Substitutions in a minibinder against a homeobox domain-containing protein

The target was a homeobox domain-containing protein from Bilateria, possibly a single domain of it: MCKKRGRQTYTRHQTLELEKEFHYNKYLTRRRRIELNRTLGLSERQIKIWFQNRRMKMKKENKGCDSTTNDSASSSS

The starting minibinder had the sequence: PFLAPFKSRAEILREIRYIAEDEAETLDLMGVSDELFVSEMRDAERDFSRAEPSLAPEIRRIFDATVARRQ

In silico complex, binder last:
């Protein structure tokens, strides 16, 4: 049921700054969000969505990385 | 520290409430399943409760109310 959200494009600079902020804090305070809005030219909505996607992506990567046991280990030779 | 600038308990809880509501709105916009929605809200509650243990009951109330409104 999920359709792709093709409107969300970020420049290379915006992405690097967002990743830097994410490593600093996984959740944005109101003050930091306002700063990012001003410096990056992204709406607060765009910033919120980016952070939520990044947190969910991090959890999926950790879960996949953590399944070292009977993961489909028989899948390859 | 993300909460270090706040001095009073009321200011800390107000910020957490904003974050909880923002997260719920964002998850709704993304169209996530109810299971994922609850999971993400629980993870956030846990993170903030670890950061502010003396406020954990209040933080739980904030997140429980936000999740309940989603039904």
């Amino acid at each position: 049921m999920c359709k792709k959200r093709g409107r969300q494009t970020y420049t290379r600079h915006q992405t690097l700054e967002l990743e830097k902020e994410f490593h600093y804090n996984k959740y944005l305070t109101r003050r930091r969000r306002i700063e990012l809005n001003r410096t990056l030219g992204l709406s607060e909505r765009q910033i919120k969505i980016w952070f939520q996607n990044r947190r969910m992506k991090m959890k999926k990567e950790n879960k996949g990385c953590d399944s070292t046991t009977n993961d489909s280990a028989s899948s390859s030779s | 520290p993300f909460l270090a600038p706040f001095k009073s308990r009321a200011e800390i809880l107000r910020e957490i409430r904003y974050i909880a509501e923002d997260e719920a709105e964002t998850l709704d916009l993304m169209g996530v399943s109810d299971e994922l929605f609850v999971s993400e809200m629980r993870d956030a509650e846990r993170d903030f409760s670890r950061a502010e243990p003396s406020l954990a009951p209040e933080i739980r109330r904030i997140f429980d109310a936000t999740v309940a409104r989603r039904q």

All structures and effects described here were computed by a predictive model, and none was confirmed by experiment.

The first mutant carried E40T in the binder's second helix, where E40 made a hydrogen bond to target Q52, lay against M56 and formed a salt bridge with K59. Grafting it onto the starting design left the predicted grip on the target essentially unchanged, so the starting sequence remained the working design. T40 only grazed Q52 and M56, which suggested that the glutamate's polar contacts were dispensable, perhaps because binder D43 also paired with K59.

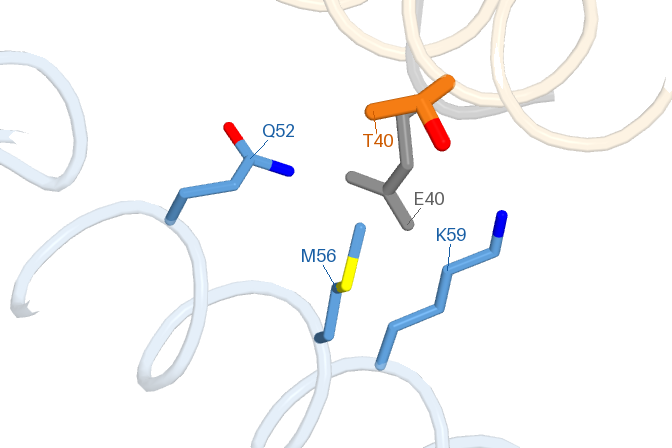
E40T near target Q52, M56 and K59, with the old side chain in gray, the new one in orange and target residues in blue. Throughout, dashed lines are the polar contacts of just the one model drawn; the text counts only contacts that most of the models share.

E40P and D43P together replaced both acidic partners of target K59. Predicted binding of this mutant was greatly diminished. The model could not place the binder reliably on the target. Proline lacks the backbone NH that a helix needs for hydrogen bonding, so two of them probably disrupted the second helix as well as removing the salt bridges.

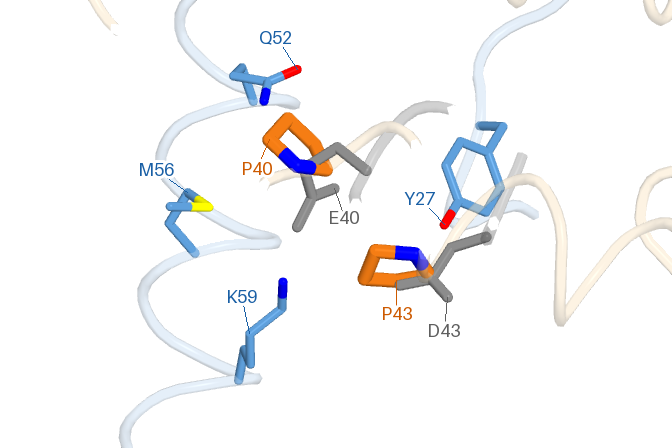
E40P and D43P with target Y27, Q52, M56 and K59.

The next mutant combined G31K, at a loop position with no consistent target contact, and E40K, at the glutamate touching target Q52, M56 and K59. The computed verdict was detrimental. K31 stayed off the target, K40 kept only the M56 contact, and binder Y18 gained contact with target R33. Since threonine had been tolerated at position 40, a positive charge near K59 was a plausible cause, although loss of the loop glycine may also have mattered.

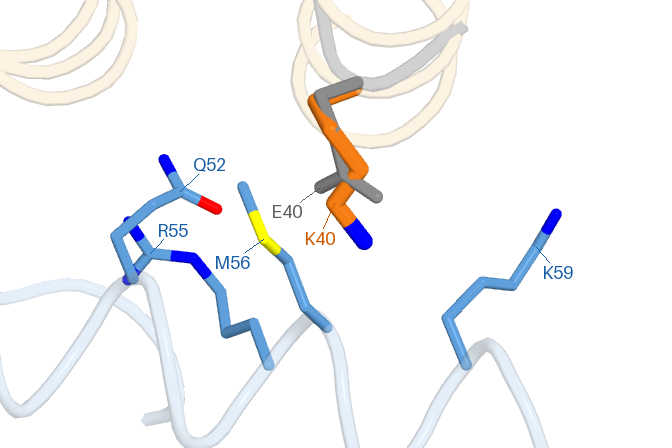
E40K with target Q52, R55, M56 and K59.

F2K and E15D changed a loop phenylalanine resting on target N25 and a first-helix glutamate that touched target T29 and hydrogen-bonded to the backbone of R30. Adding the pair left the modelled grip about the same, and it was not kept. K2 made no persistent contact and D15 merely brushed T29, so neither original interaction appeared essential.

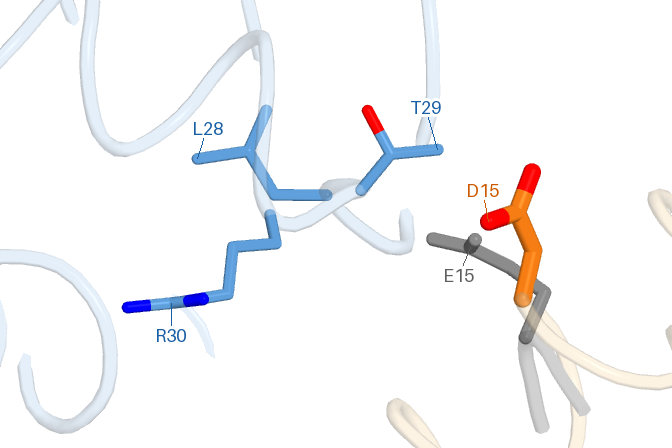
E15D with target L28, T29 and R30.

L27V shortened a first-helix side chain that lay against target Q52. The mutant's predicted binding was diminished. V27 still touched Q52, while binder E40 lost contact with target M56. These small changes did not readily explain the result, but the β-branched valine may have suited the helix less well than leucine.

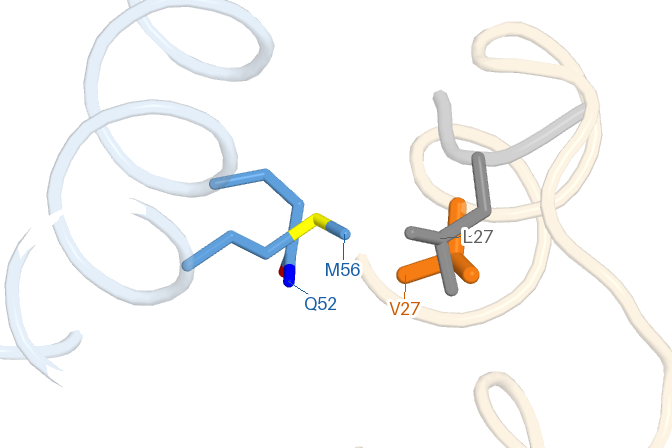
L27V with target Q52 and M56.

A44F and F48R altered two second-helix residues that both sat against target Y27. The model judged the variant detrimental. F44 made only marginal contact with Y27, and R48 had no stable partner on the target. Binder D47 also lost its hydrogen bond to Y27, and binder E15 its contact with target T29. The pair probably spoiled the nonpolar seat for the tyrosine ring, though the share of each substitution was unknown.

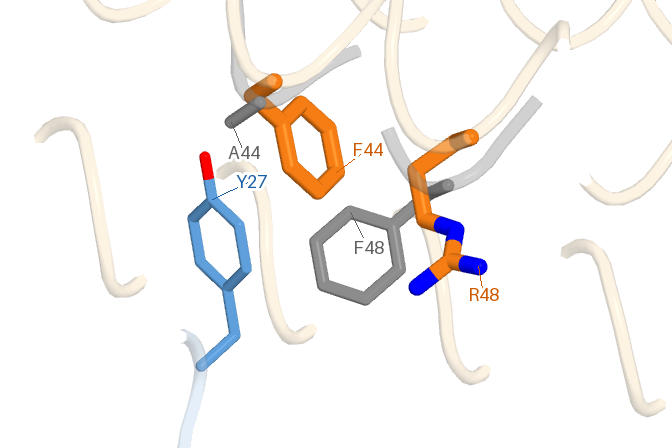
A44F and F48R with target Y27.

E23Q exchanged a carboxylate for an amide at a first-helix position in contact with target Q52. Grafting it in improved the predicted grip, and this mutant became the working design. Q23 formed a hydrogen bond to Q52. Glutamine has nearly the shape of glutamate but can donate as well as accept hydrogen bonds and costs less to shield from water, which likely suited it to this neutral partner.

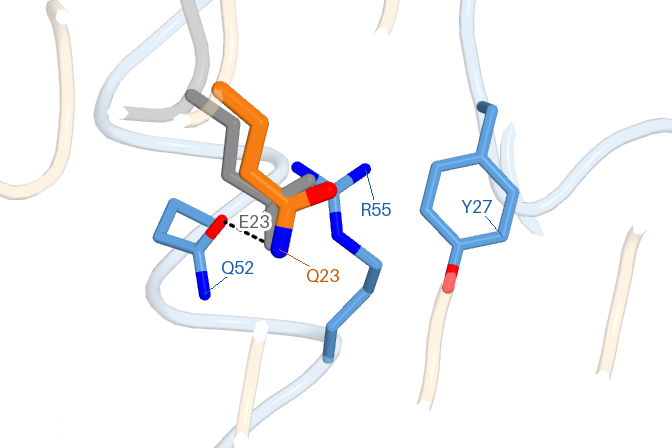
E23Q with target Y27, Q52 and R55.

L29W enlarged a first-helix residue that only skimmed target R45 in the working design. Predicted binding was preserved, and the leucine was retained. W29 lay more fully against R45, but the hydrogen bond from binder Q23 to target Q52 disappeared, so a gain and a loss may have cancelled.

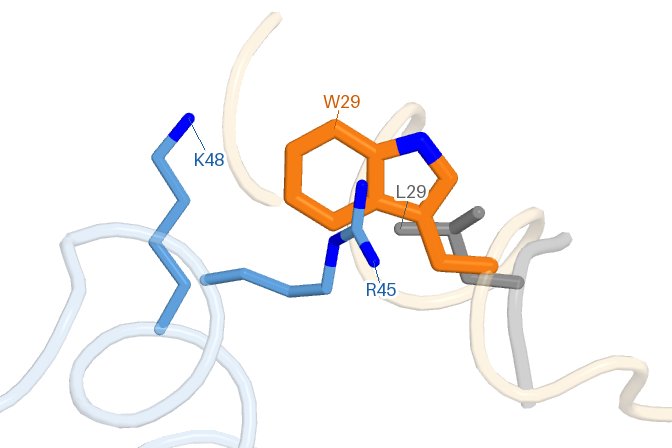
L29W with target R45 and K48.

D22Q and T26Y were made together in the first helix, where D22 formed salt bridges with target R33 and K48, and T26 nestled among target K48, I49 and Q52. The computed verdict was strongly detrimental. No reliable bound arrangement emerged, so new contacts could not be assigned. Tyrosine may have been too large for the threonine's space, and glutamine could not supply the aspartate's charge. Either might have accounted for the result.

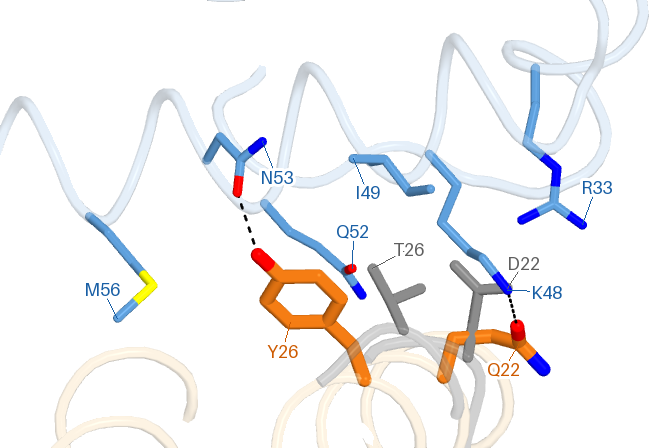
T26Y and D22Q with target R33, K48, I49, Q52, N53 and M56.

A44R, made alone, replaced the alanine lying against target Y27. Placing it on the working design loosened the predicted grip. R44 reached target R55, bringing two positive charges together. Binder F2 and D47 lost their packing against target N25 and Y27, respectively, and binder Q23 lost its hydrogen bond. Repulsion and added bulk were both likely causes.

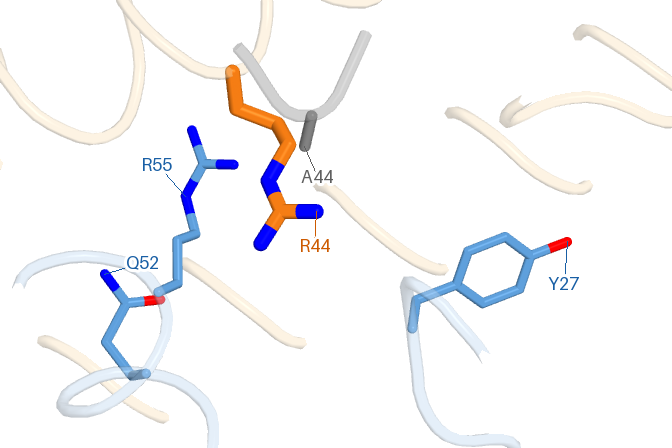
A44R with target Y27, Q52 and R55.

E15G and T26I changed the first-helix residues touching target T29 and the target's K48, I49 and Q52 cluster, respectively. Modelled binding of this mutant was sharply diminished. G15 had no consistent contact and I26 kept the threonine's neighbours, while the contact of binder F2 and the hydrogen bond of binder Q23 were lost. The contacts did not explain so large a drop. Glycine may have destabilized the helix, or the larger, nonpolar isoleucine may have fitted poorly.

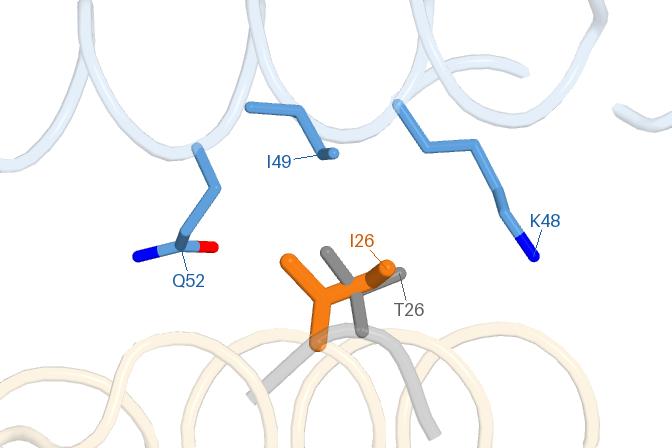
T26I with target K48, I49 and Q52.

Y18F removed the hydroxyl from a first-helix tyrosine that rested on target R30 and hydrogen-bonded to R33. The model rated the change inconsequential, and it was not adopted. F18 kept the R30 contact without the hydrogen bond, suggesting that the ring mattered more than the hydroxyl.

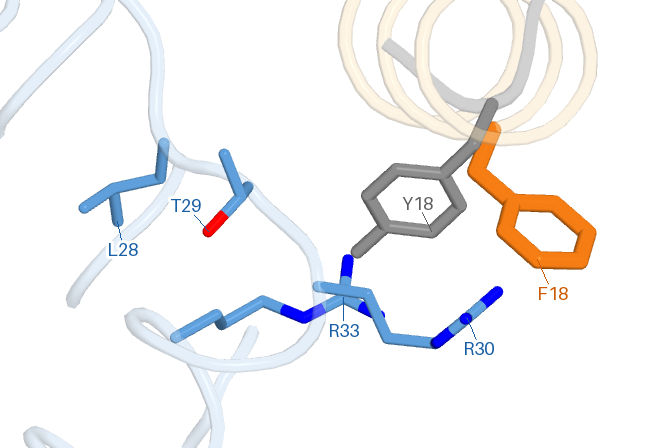
Y18F with target L28, T29, R30 and R33.

Y18W altered the same tyrosine and was paired with D47W in the second helix, where D47 formed a salt bridge with target K26 and both touched and hydrogen-bonded to target Y27. Grafting the two tryptophans improved the predicted grip, and both joined Q23 in the working design. W18 spanned target R30 and R33, W47 lay against K26 and Y27, and the backbone of binder A44 gained a hydrogen bond to Y27. Broad indole rings pack well against arginine, lysine and tyrosine, which may have outweighed the lost polar contacts. Neither substitution was tested alone.

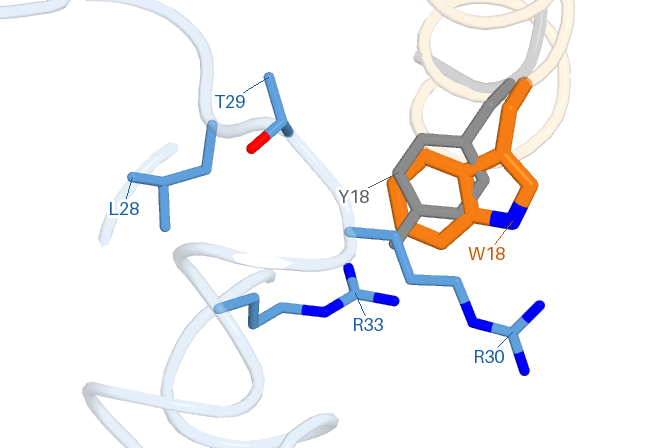
Y18W with target L28, T29, R30 and R33.

Q23Y put an aromatic ring in place of the glutamine hydrogen-bonded to target Q52. The mutant's predicted binding was greatly diminished. Y23 nevertheless kept a hydrogen bond to Q52 and lay against target Y27, Q52 and R55, and binder I19 gained contact with target T29. In the second helix, however, S39 lost a hydrogen bond to target K59 and E40 lost contact with M56. The ring may have wedged that helix away from the target.

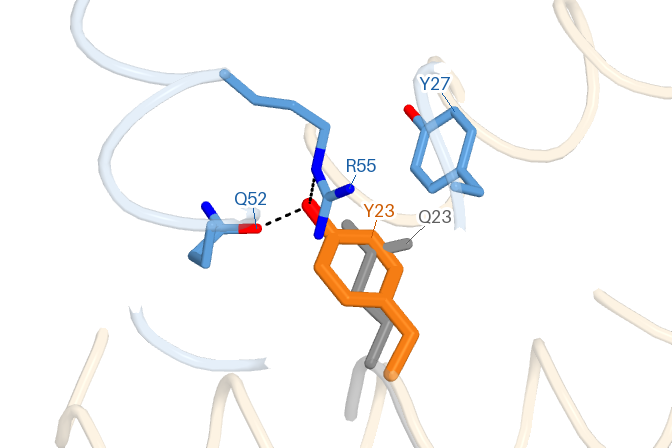
Q23Y with target Y27, Q52 and R55.

D22S and Q23L replaced the aspartate bridging target R33 and K48 and the glutamine bonded to Q52. The variant was computed to be detrimental. S22 made only a hydrogen bond to K48, L23 just grazed target Y27, Q52 and R55, and binder L36 and E40 both lost contact with target M56. Loss of charge pairing, of the amide or of both was the likely reason.

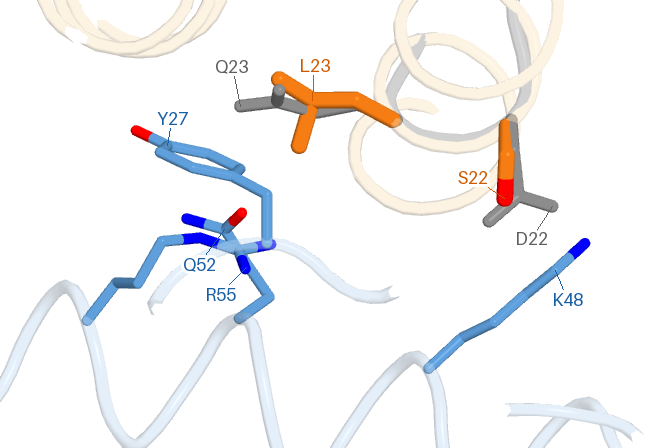
Q23L and D22S with target Y27, K48, Q52 and R55, the old binder superimposed on the new pose.

I19A and A44S changed a first-helix isoleucine in light contact with target Y27, L28 and T29, and the alanine that met Y27 through packing and a backbone hydrogen bond. Introducing them loosened the modelled grip. A19 no longer reached the target consistently, whereas S44 still touched and hydrogen-bonded to Y27. This hinted that the isoleucine's bulk was useful, although serine, a weaker helix former than alanine, could also have contributed.

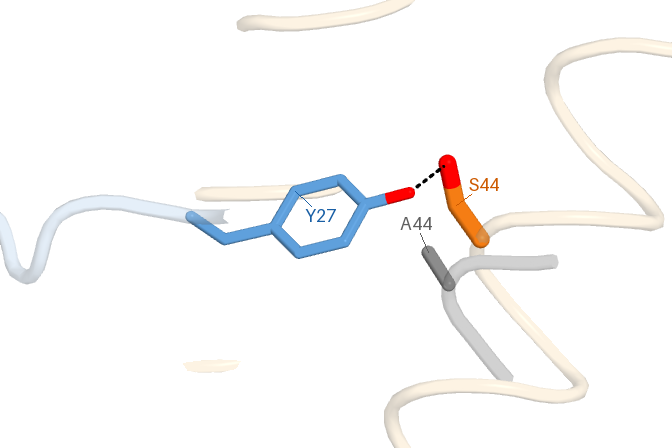
A44S with target Y27.

S39E replaced a second-helix serine that hydrogen-bonded to target K59. Predicted binding was preserved in this mutant, and the serine stayed. E39 formed a salt bridge with K59, but binder E40 and D43 already served that lysine, so another carboxylate probably had little to add.

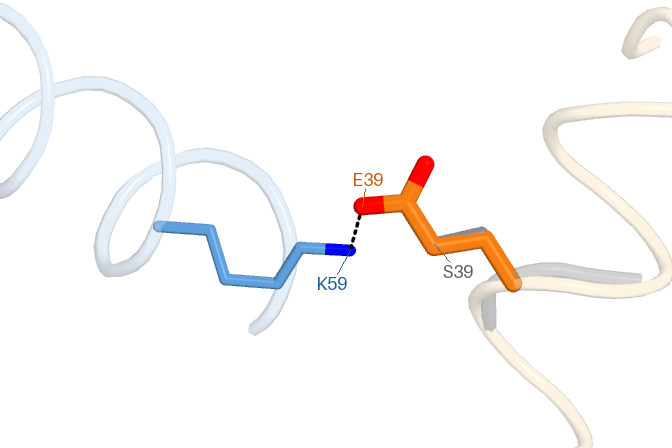
S39E with target K59.

E15K and T66I changed a glutamate that by then only brushed target T29 and a third-helix threonine with no regular target contact. The computed verdict was beneficial, and both entered the working design. Neither new side chain engaged the target consistently, although binder W18 gained contact with T29. Any benefit therefore seemed indirect, perhaps through the binder's fold or seating, and could not be assigned to either substitution.

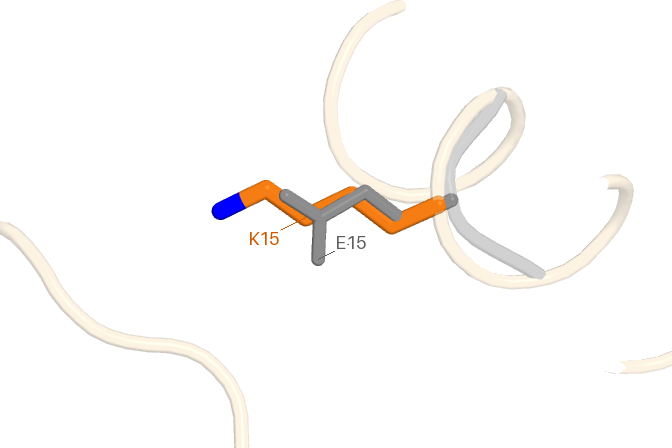
E15K with the old binder superimposed on the new pose and no target residue close enough to be drawn.

The best design overall carried E15K, Y18W, E23Q, D47W and T66I. It was predicted to bind far better than the starting design, and its interface was modelled with confidence. Its sequence was: PFLAPFKSRAEILRKIRWIAEDQAETLDLMGVSDELFVSEMRDAERWFSRAEPSLAPEIRRIFDAIVARRQ

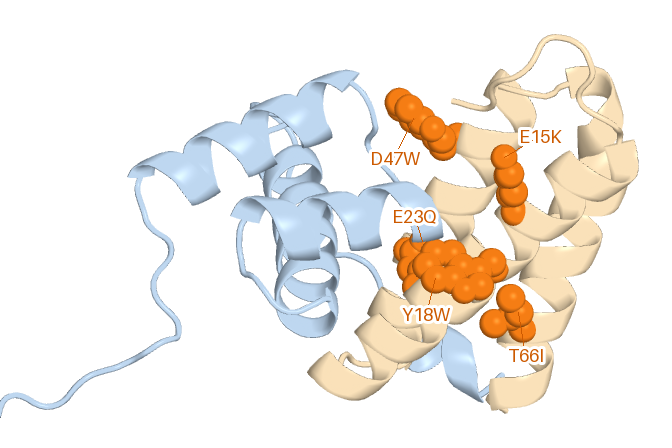
The whole final complex, with the target in pale blue, the binder in pale orange and side chains that differ from the start as orange spheres.

The predictions favored a binder that met this basic target surface with two intact helices bearing acidic, aromatic and compact side chains. In the first helix, they favored an acid at position 22 for target R33 and K48, a small residue such as T26 against K48, I49 and Q52, and glutamine at 23 and leucine at 27 beside Q52. The evidence for positions 22 and 26 came only from double mutants. An aromatic ring at 18 covered target R30, with tryptophan also reaching T29 and R33, and I19 lay against target Y27 and L28. Binder E25, L29 and M30 completed this face against target K48, R45 and Q52, respectively.

In the second helix, the favored arrangement surrounded target Y27 with a small A44 and aromatic W47 and F48, set L36 against target M56, and offered S39, E40 and D43 to target K59. Binder positions 2, 15, 29, 39 and 40 tolerated some change. The predictions disfavored mutants with proline or glycine in the interface helices, positive charge at 40 or 44, bulkier residues at 23, 26 or 44, or no acid at 22, although several of these changes were seen only in pairs. Added local contacts brought no predicted gain when a larger side chain also cost contacts elsewhere in the interface.